Biochemist: The target is an Ariadne domain-containing protein from Acariformes.

Target sequence: MNAREALKKYLFYYERWENHARSLRLEAQTLEQIKTRIHEKVMSNKGTWIDWQYLLDAASLLAKCRYTLQYTYPYAYYMESSRKQLFEYQQAQLEAEIENLSWKIERAETTDRGELENQMDIAEKRRSTLLKDFLSS

Starting nanobody, numbered sequentially: QVQLQESGGGLVQSGGSLRLSCAASRNLRDLFAMGWYRQAPGNQRELVASIAGDGSTDYVDSVKGRFTISRDIAENTVYLQMNSLNPEDTAVYYCKGIWHSGPGLPAYWGKGTQVTVSS

All structures and binding changes here come from computer modelling, not measurement.

What do Ala33Val, Met34Val and His100Pro do?

Structural biologist: In CDR1, Ala33 grazes target Leu131 and Leu135, and Met34 grazes Leu135; His100 in CDR3 rests on target Tyr71. Predicted affinity is much higher, making this the current lead. Val33 packs against both leucines, plausibly filling hydrophobic space, while Val34 and Pro100 make no steady contact. No substitution can take sole credit.

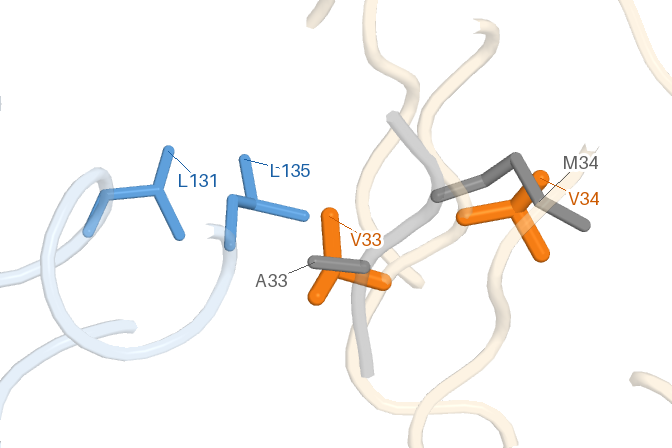
Ala33Val and Met34Val near Leu131 and Leu135, with old side chains gray, new ones orange and target residues blue. In every panel, a dashed line is a polar contact in that particular model; the text goes by what most predictions agree on, which may be fewer bonds.

Biochemist: What about Asp54Asn with Pro103Phe?

Structural biologist: Asp54 in CDR2 lies against target Tyr67, and Pro103 in CDR3 against target Tyr78. The design ranks better and becomes the current lead. Asn54 keeps its contact, while Phe103 reaches target Tyr10, Tyr13, Tyr14, Trp17, Pro74, Tyr77 and Tyr78. That aromatic cluster probably suits a nonpolar ring, though Asn54 may contribute.

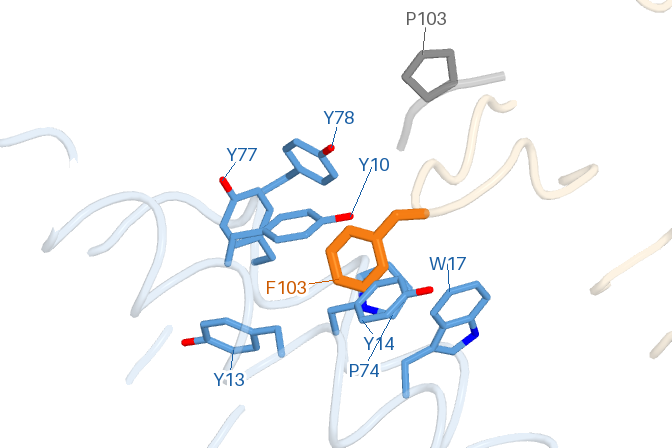
Pro103Phe among target Tyr10, Tyr13, Tyr14, Trp17, Pro74, Tyr77 and Tyr78.

Biochemist: And Phe103Pro with Gly104Pro?

Structural biologist: Phe103 occupies that cluster; Gly104 has no lasting contact. This is a far poorer predicted binder. Pro103 retains only target Tyr10 and Tyr78, and Pro104 also meets Tyr78. Lost ring packing and a stiffer loop could both matter.

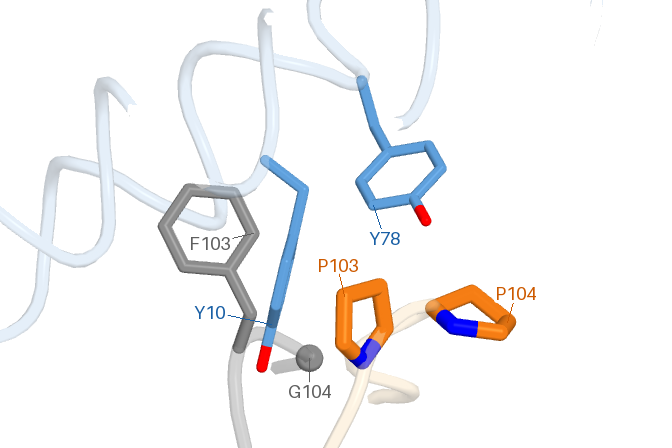
Phe103Pro and Gly104Pro beside target Tyr10 and Tyr78.

Biochemist: How do Phe32Trp and Phe103Lys fare?

Structural biologist: Phe32 in CDR1 sits against target Tyr67, Tyr71 and Phe134, and Phe103 in the cluster. Predicted affinity is much lower. Trp32 adds contacts, including target Thr72 and Leu131, but Lys103 offers only a backbone hydrogen bond to target Tyr78. Vacating the cluster likely outweighs any gain.

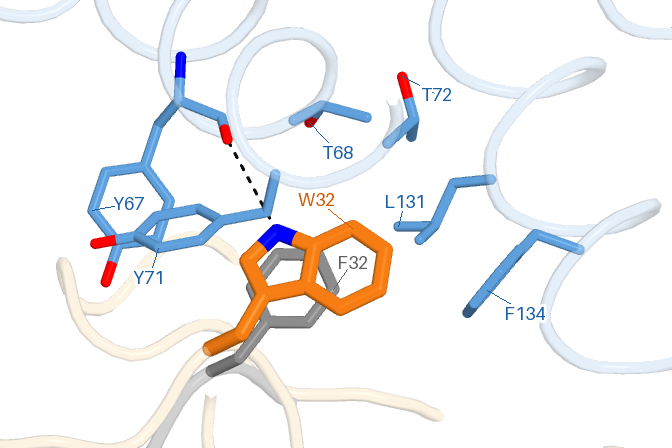
Phe32Trp near target Tyr67, Tyr71, Thr72, Leu131 and Phe134.

Biochemist: Suppose Phe32Met comes with Ser56Trp?

Structural biologist: Phe32 has those same aromatic neighbours, and Ser56 in CDR2 touches target Lys64. The design ranks worse. Met32 trades packing on target Tyr67 for a backbone hydrogen bond. Trp56 covers target Ala63, Lys64 and Tyr67, but binder Asp58 and Tyr59 lose hydrogen bonds to target Ser128 and Lys132. Either the missing ring or the added bulk could be responsible.

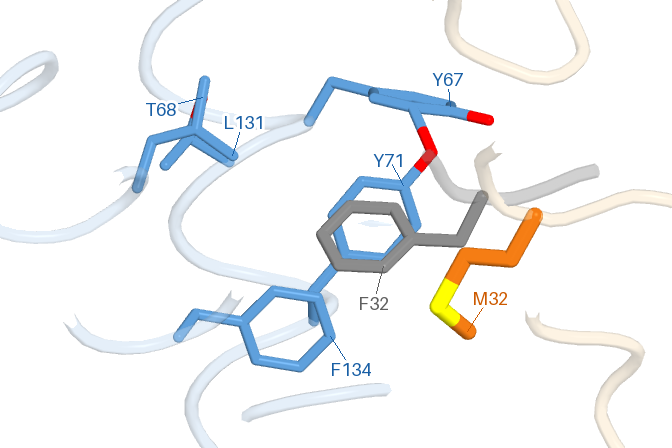
Phe32Met near target Tyr67, Tyr71 and Phe134.

Biochemist: What happens with Ile98Met and Pro100Asp?

Structural biologist: In the current lead, these CDR3 residues contact target Phe134 and Tyr71, respectively. The pair ranks far worse. No reliable pose emerges, so a cost from placing charge beside Tyr71 is only a guess.

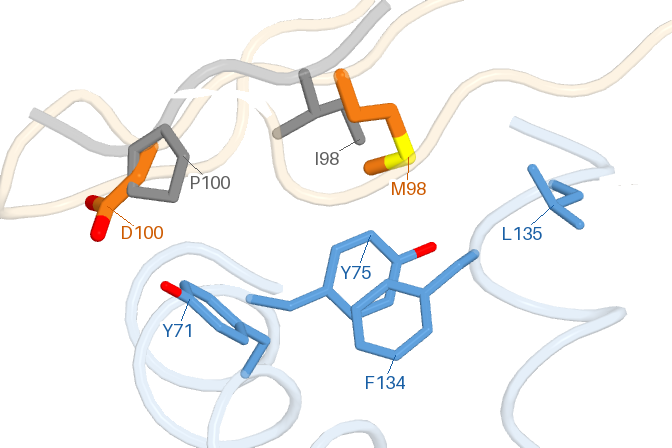
Ile98Met and Pro100Asp near target Tyr71, Tyr75, Phe134 and Leu135.

Biochemist: And Ser50Lys with Tyr59Phe, in CDR2?

Structural biologist: Ser50 skims target Leu131 and Leu135, while the Tyr59 backbone hydrogen-bonds to target Lys132. Predicted affinity is far lower, and the binder's placement is uncertain. Phenylalanine retains the same backbone, so a long, charged lysine beside the leucines seems the likelier problem.

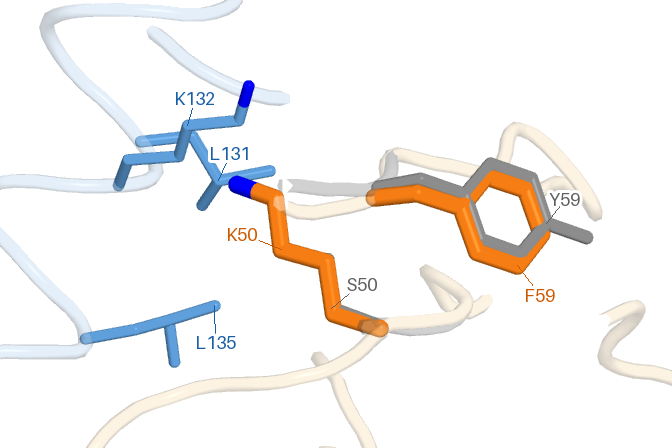
Ser50Lys and Tyr59Phe, overlaid on the earlier pose, near target Leu131, Lys132 and Leu135.

Biochemist: What of Asn54Asp, Ser101Leu and Phe103Pro?

Structural biologist: Asn54 touches target Tyr67, Ser101 in CDR3 has no steady partner, and Phe103 fills the cluster. The result is a much poorer predicted binder. Asp54 still meets Tyr67, Leu101 finds no partner, and Pro103 reaches only target Tyr78. Losing the ring is again the main suspect.

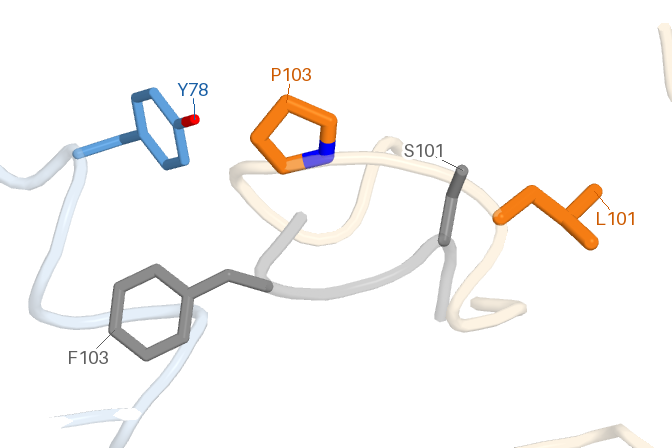
Phe103Pro and Ser101Leu, with target Tyr78.

Biochemist: And Phe103Tyr alone?

Structural biologist: This adds just a hydroxyl to the ring in the cluster. The design ranks far worse. Tyr103 loses the packing, making only a backbone hydrogen bond to target Tyr78. The site may have no room or partner for a hydroxyl, and this isolated substitution shows that Phe103 itself matters.

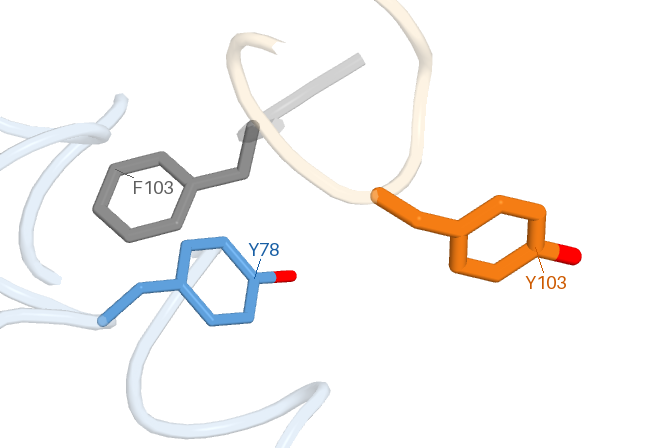
Phe103Tyr beside target Tyr78.

Biochemist: How about Ile98Leu?

Structural biologist: Ile98 leans on target Phe134. With leucine, predicted affinity is lower. That contact survives, but binder Leu47, Asp58 and Tyr59 lose contacts around target Ser128 and Lys132. Perhaps the different branching shifts how the binder sits.

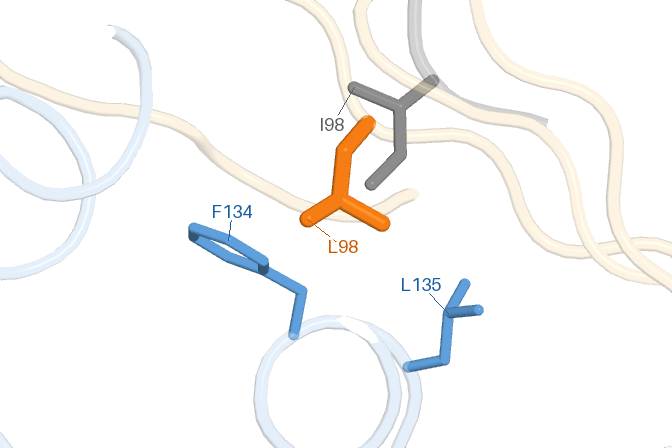
Ile98Leu near target Phe134 and Leu135.

Biochemist: What do Thr57Ile and Asp58Asn do in CDR2?

Structural biologist: Thr57 brushes target Arg127. Asp58 forms a salt bridge with that arginine and a hydrogen bond to target Ser128, though it lies near the target's like-charged Glu124. This is a poorer predicted binder. Ile57 has no stable contact, and Asn58 keeps the hydrogen bond without the bridge. The attraction to Arg127 probably outweighs the repulsion from Glu124.

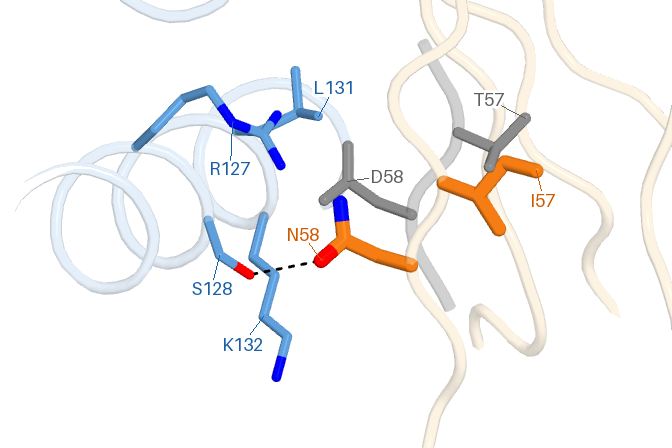
Asp58Asn and Thr57Ile near target Arg127, Ser128, Leu131 and Lys132.

Biochemist: And Gly53Trp with Leu105Ile?

Structural biologist: Gly53 in CDR2 hardly reaches target Tyr67; Leu105 in CDR3 nestles against target Pro74, Tyr75 and Phe134. The design ranks worse. Trp53 packs against target Lys64 and Tyr67, but binder Leu31 and Ala52 lose their Tyr67 contacts, suggesting crowding. Ile105 exchanges target Pro74 for Tyr71, which may also cost something.

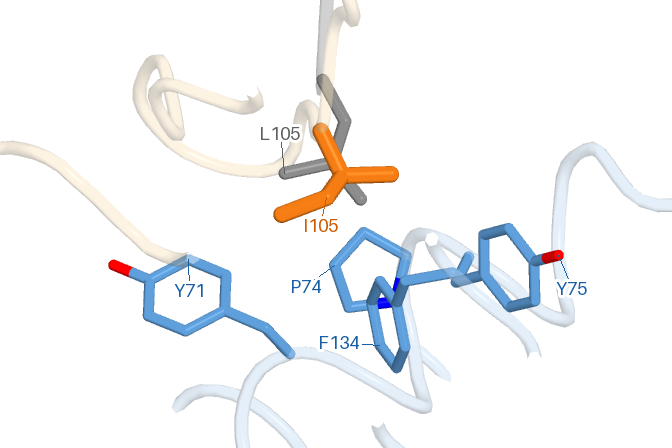
Leu105Ile among target Tyr71, Pro74, Tyr75 and Phe134.

Biochemist: What does Ala52Thr do?

Structural biologist: Ala52 in CDR2 rests against target Tyr67. Predicted affinity is higher, and this becomes the current lead. Thr52 keeps the contact, while binder Phe32 gains target Thr68 and Leu131, and binder Asn54 largely takes over from Ser56 at target Lys64. A slightly larger, branched side chain may seat both loops more snugly.

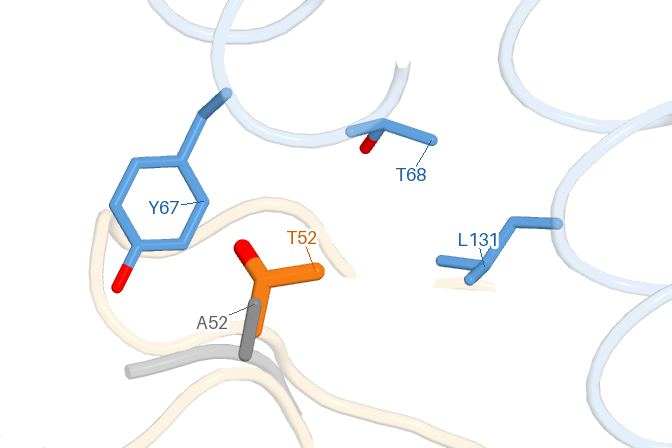
Ala52Thr near target Tyr67, Thr68 and Leu131.

Biochemist: And Val33Gly with Ser56Leu?

Structural biologist: Val33 presses on target Leu135, and Ser56 now only skirts target Lys64 and Arg127. This ranks far worse. The model finds no dependable pose, but glycine would remove hydrophobic packing, and leucine may be ill-suited to those charged neighbours.

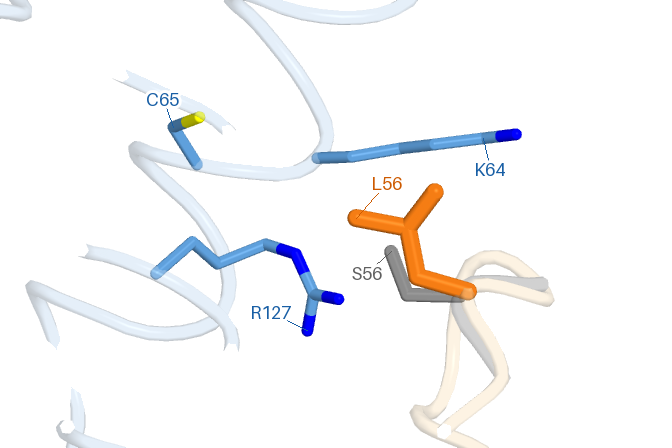
Ser56Leu, overlaid on the earlier pose, near target Lys64, Cys65 and Arg127.

Biochemist: What about Gly53Ile, Ser101Glu and Gly102Asp?

Structural biologist: Gly53 grazes target Tyr67, Ser101 has no regular partner, and Gly102 brushes target Trp17. Predicted affinity is much lower. Ile53 packs against Tyr67, but binder Leu31 loses its backbone hydrogen bond there, and neither acid makes steady contact. Crowding or unpaired charge could explain it.

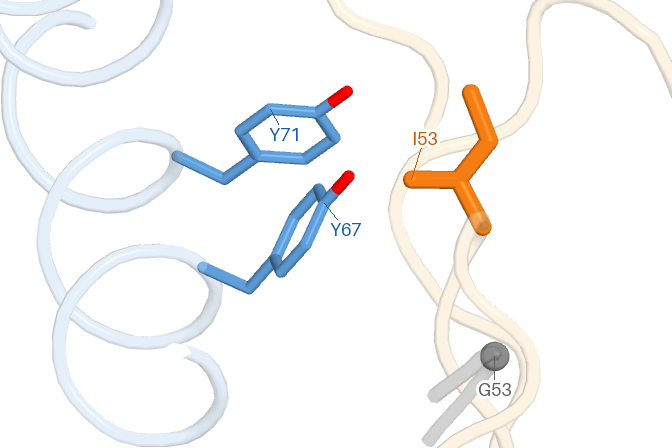
Gly53Ile near target Tyr67 and Tyr71.

Biochemist: And Gly53Ile by itself?

Structural biologist: It replaces the same glycine at the edge of target Tyr67. The design again ranks far worse, so the acids aren't needed for a large drop. Ile53 scarcely touches Tyr67, while binder Leu31 and Thr52 lose their hold on it. This turn probably needs glycine's small size or backbone freedom.

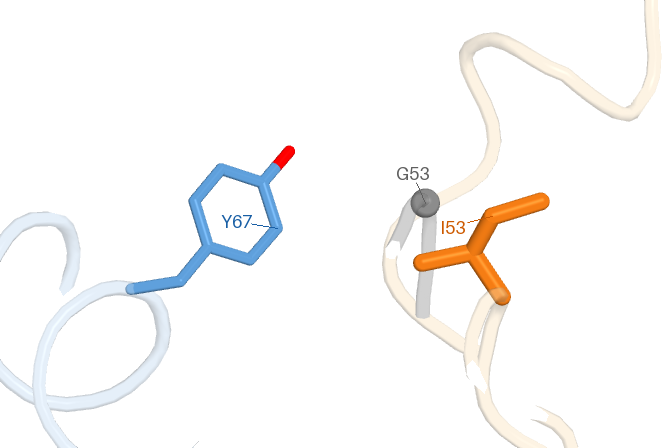
Gly53Ile beside target Tyr67.

Biochemist: How do Thr57Val, Asp58Leu and Ile98Met fare?

Structural biologist: Thr57 skims target Arg127, Asp58 bonds to target Arg127 and Ser128, and Ile98 contacts target Phe134. Together they give a far poorer predicted binder. Val57 lacks steady contact and Met98 stays on Phe134. Leu58 packs against target Leu131 and Lys132, which probably cannot repay the lost polar bonds, though the substitutions aren't separated.

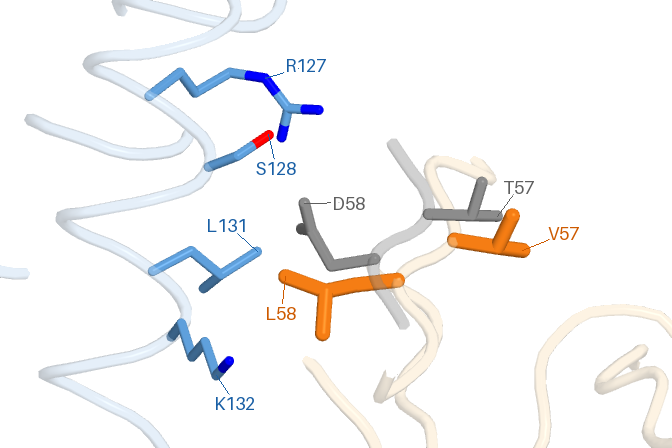
Asp58Leu and Thr57Val near target Arg127, Ser128, Leu131 and Lys132.

Biochemist: And Val33Phe?

Structural biologist: Val33 sits against target Leu135. With phenylalanine, predicted affinity is far lower. The ring still meets Leu135, but binder Phe32 loses target Thr68 and Leu131, and binder Leu47 loses target Lys132. It seems too large, displacing neighbouring contacts.

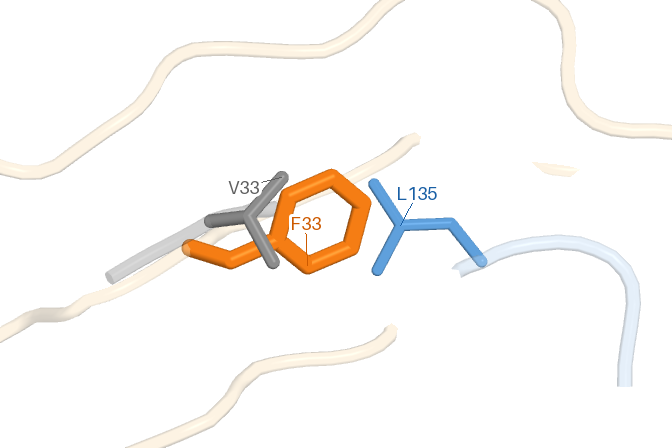
Val33Phe beside target Leu135.

Biochemist: Which design is best overall?

Structural biologist: The one carrying Ala33Val, Met34Val, Ala52Thr, Asp54Asn, His100Pro and Pro103Phe. It ranks far better than the start and has a confidently predicted interface, though real binding is unknown.

Final sequence: QVQLQESGGGLVQSGGSLRLSCAASRNLRDLFVVGWYRQAPGNQRELVASITGNGSTDYVDSVKGRFTISRDIAENTVYLQMNSLNPEDTAVYYCKGIWPSGFGLPAYWGKGTQVTVSS

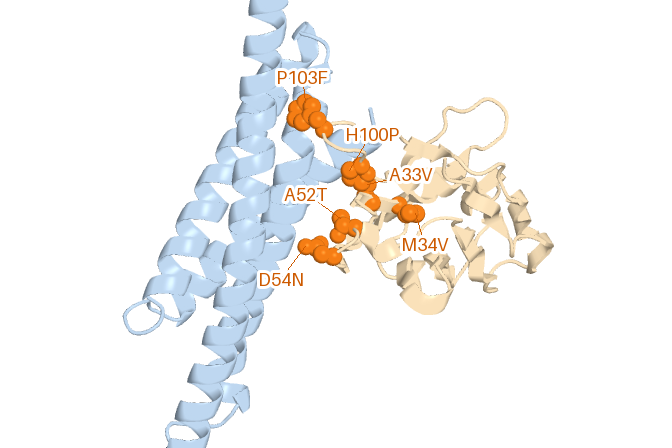
The final complex, with the target pale blue, the binder pale orange and side chains differing from the start as orange spheres.

Biochemist: What does this target want from a binder?

Structural biologist: The predictions favor closely fitted hydrophobic side chains on its helices. Binder position 103 needs phenylalanine in the cluster around target Tyr10, Trp17 and Tyr77. Binder Phe32, Ile98 and Leu105 cover the patch around target Tyr71 and Phe134, with compact Val33 against target Leu135. Near target Tyr67, the predictions favor threonine at binder position 52 and glycine at 53. Binder Asp58 appears useful as the polar partner for target Arg127 and Ser128.

They argue against tyrosine, lysine or proline at binder position 103, bulk at 33 or 53, and even leucine at 98. Removing the charge at 58 or adding one at 50 or 100 also looks unfavorable, although that evidence comes only from combined substitutions.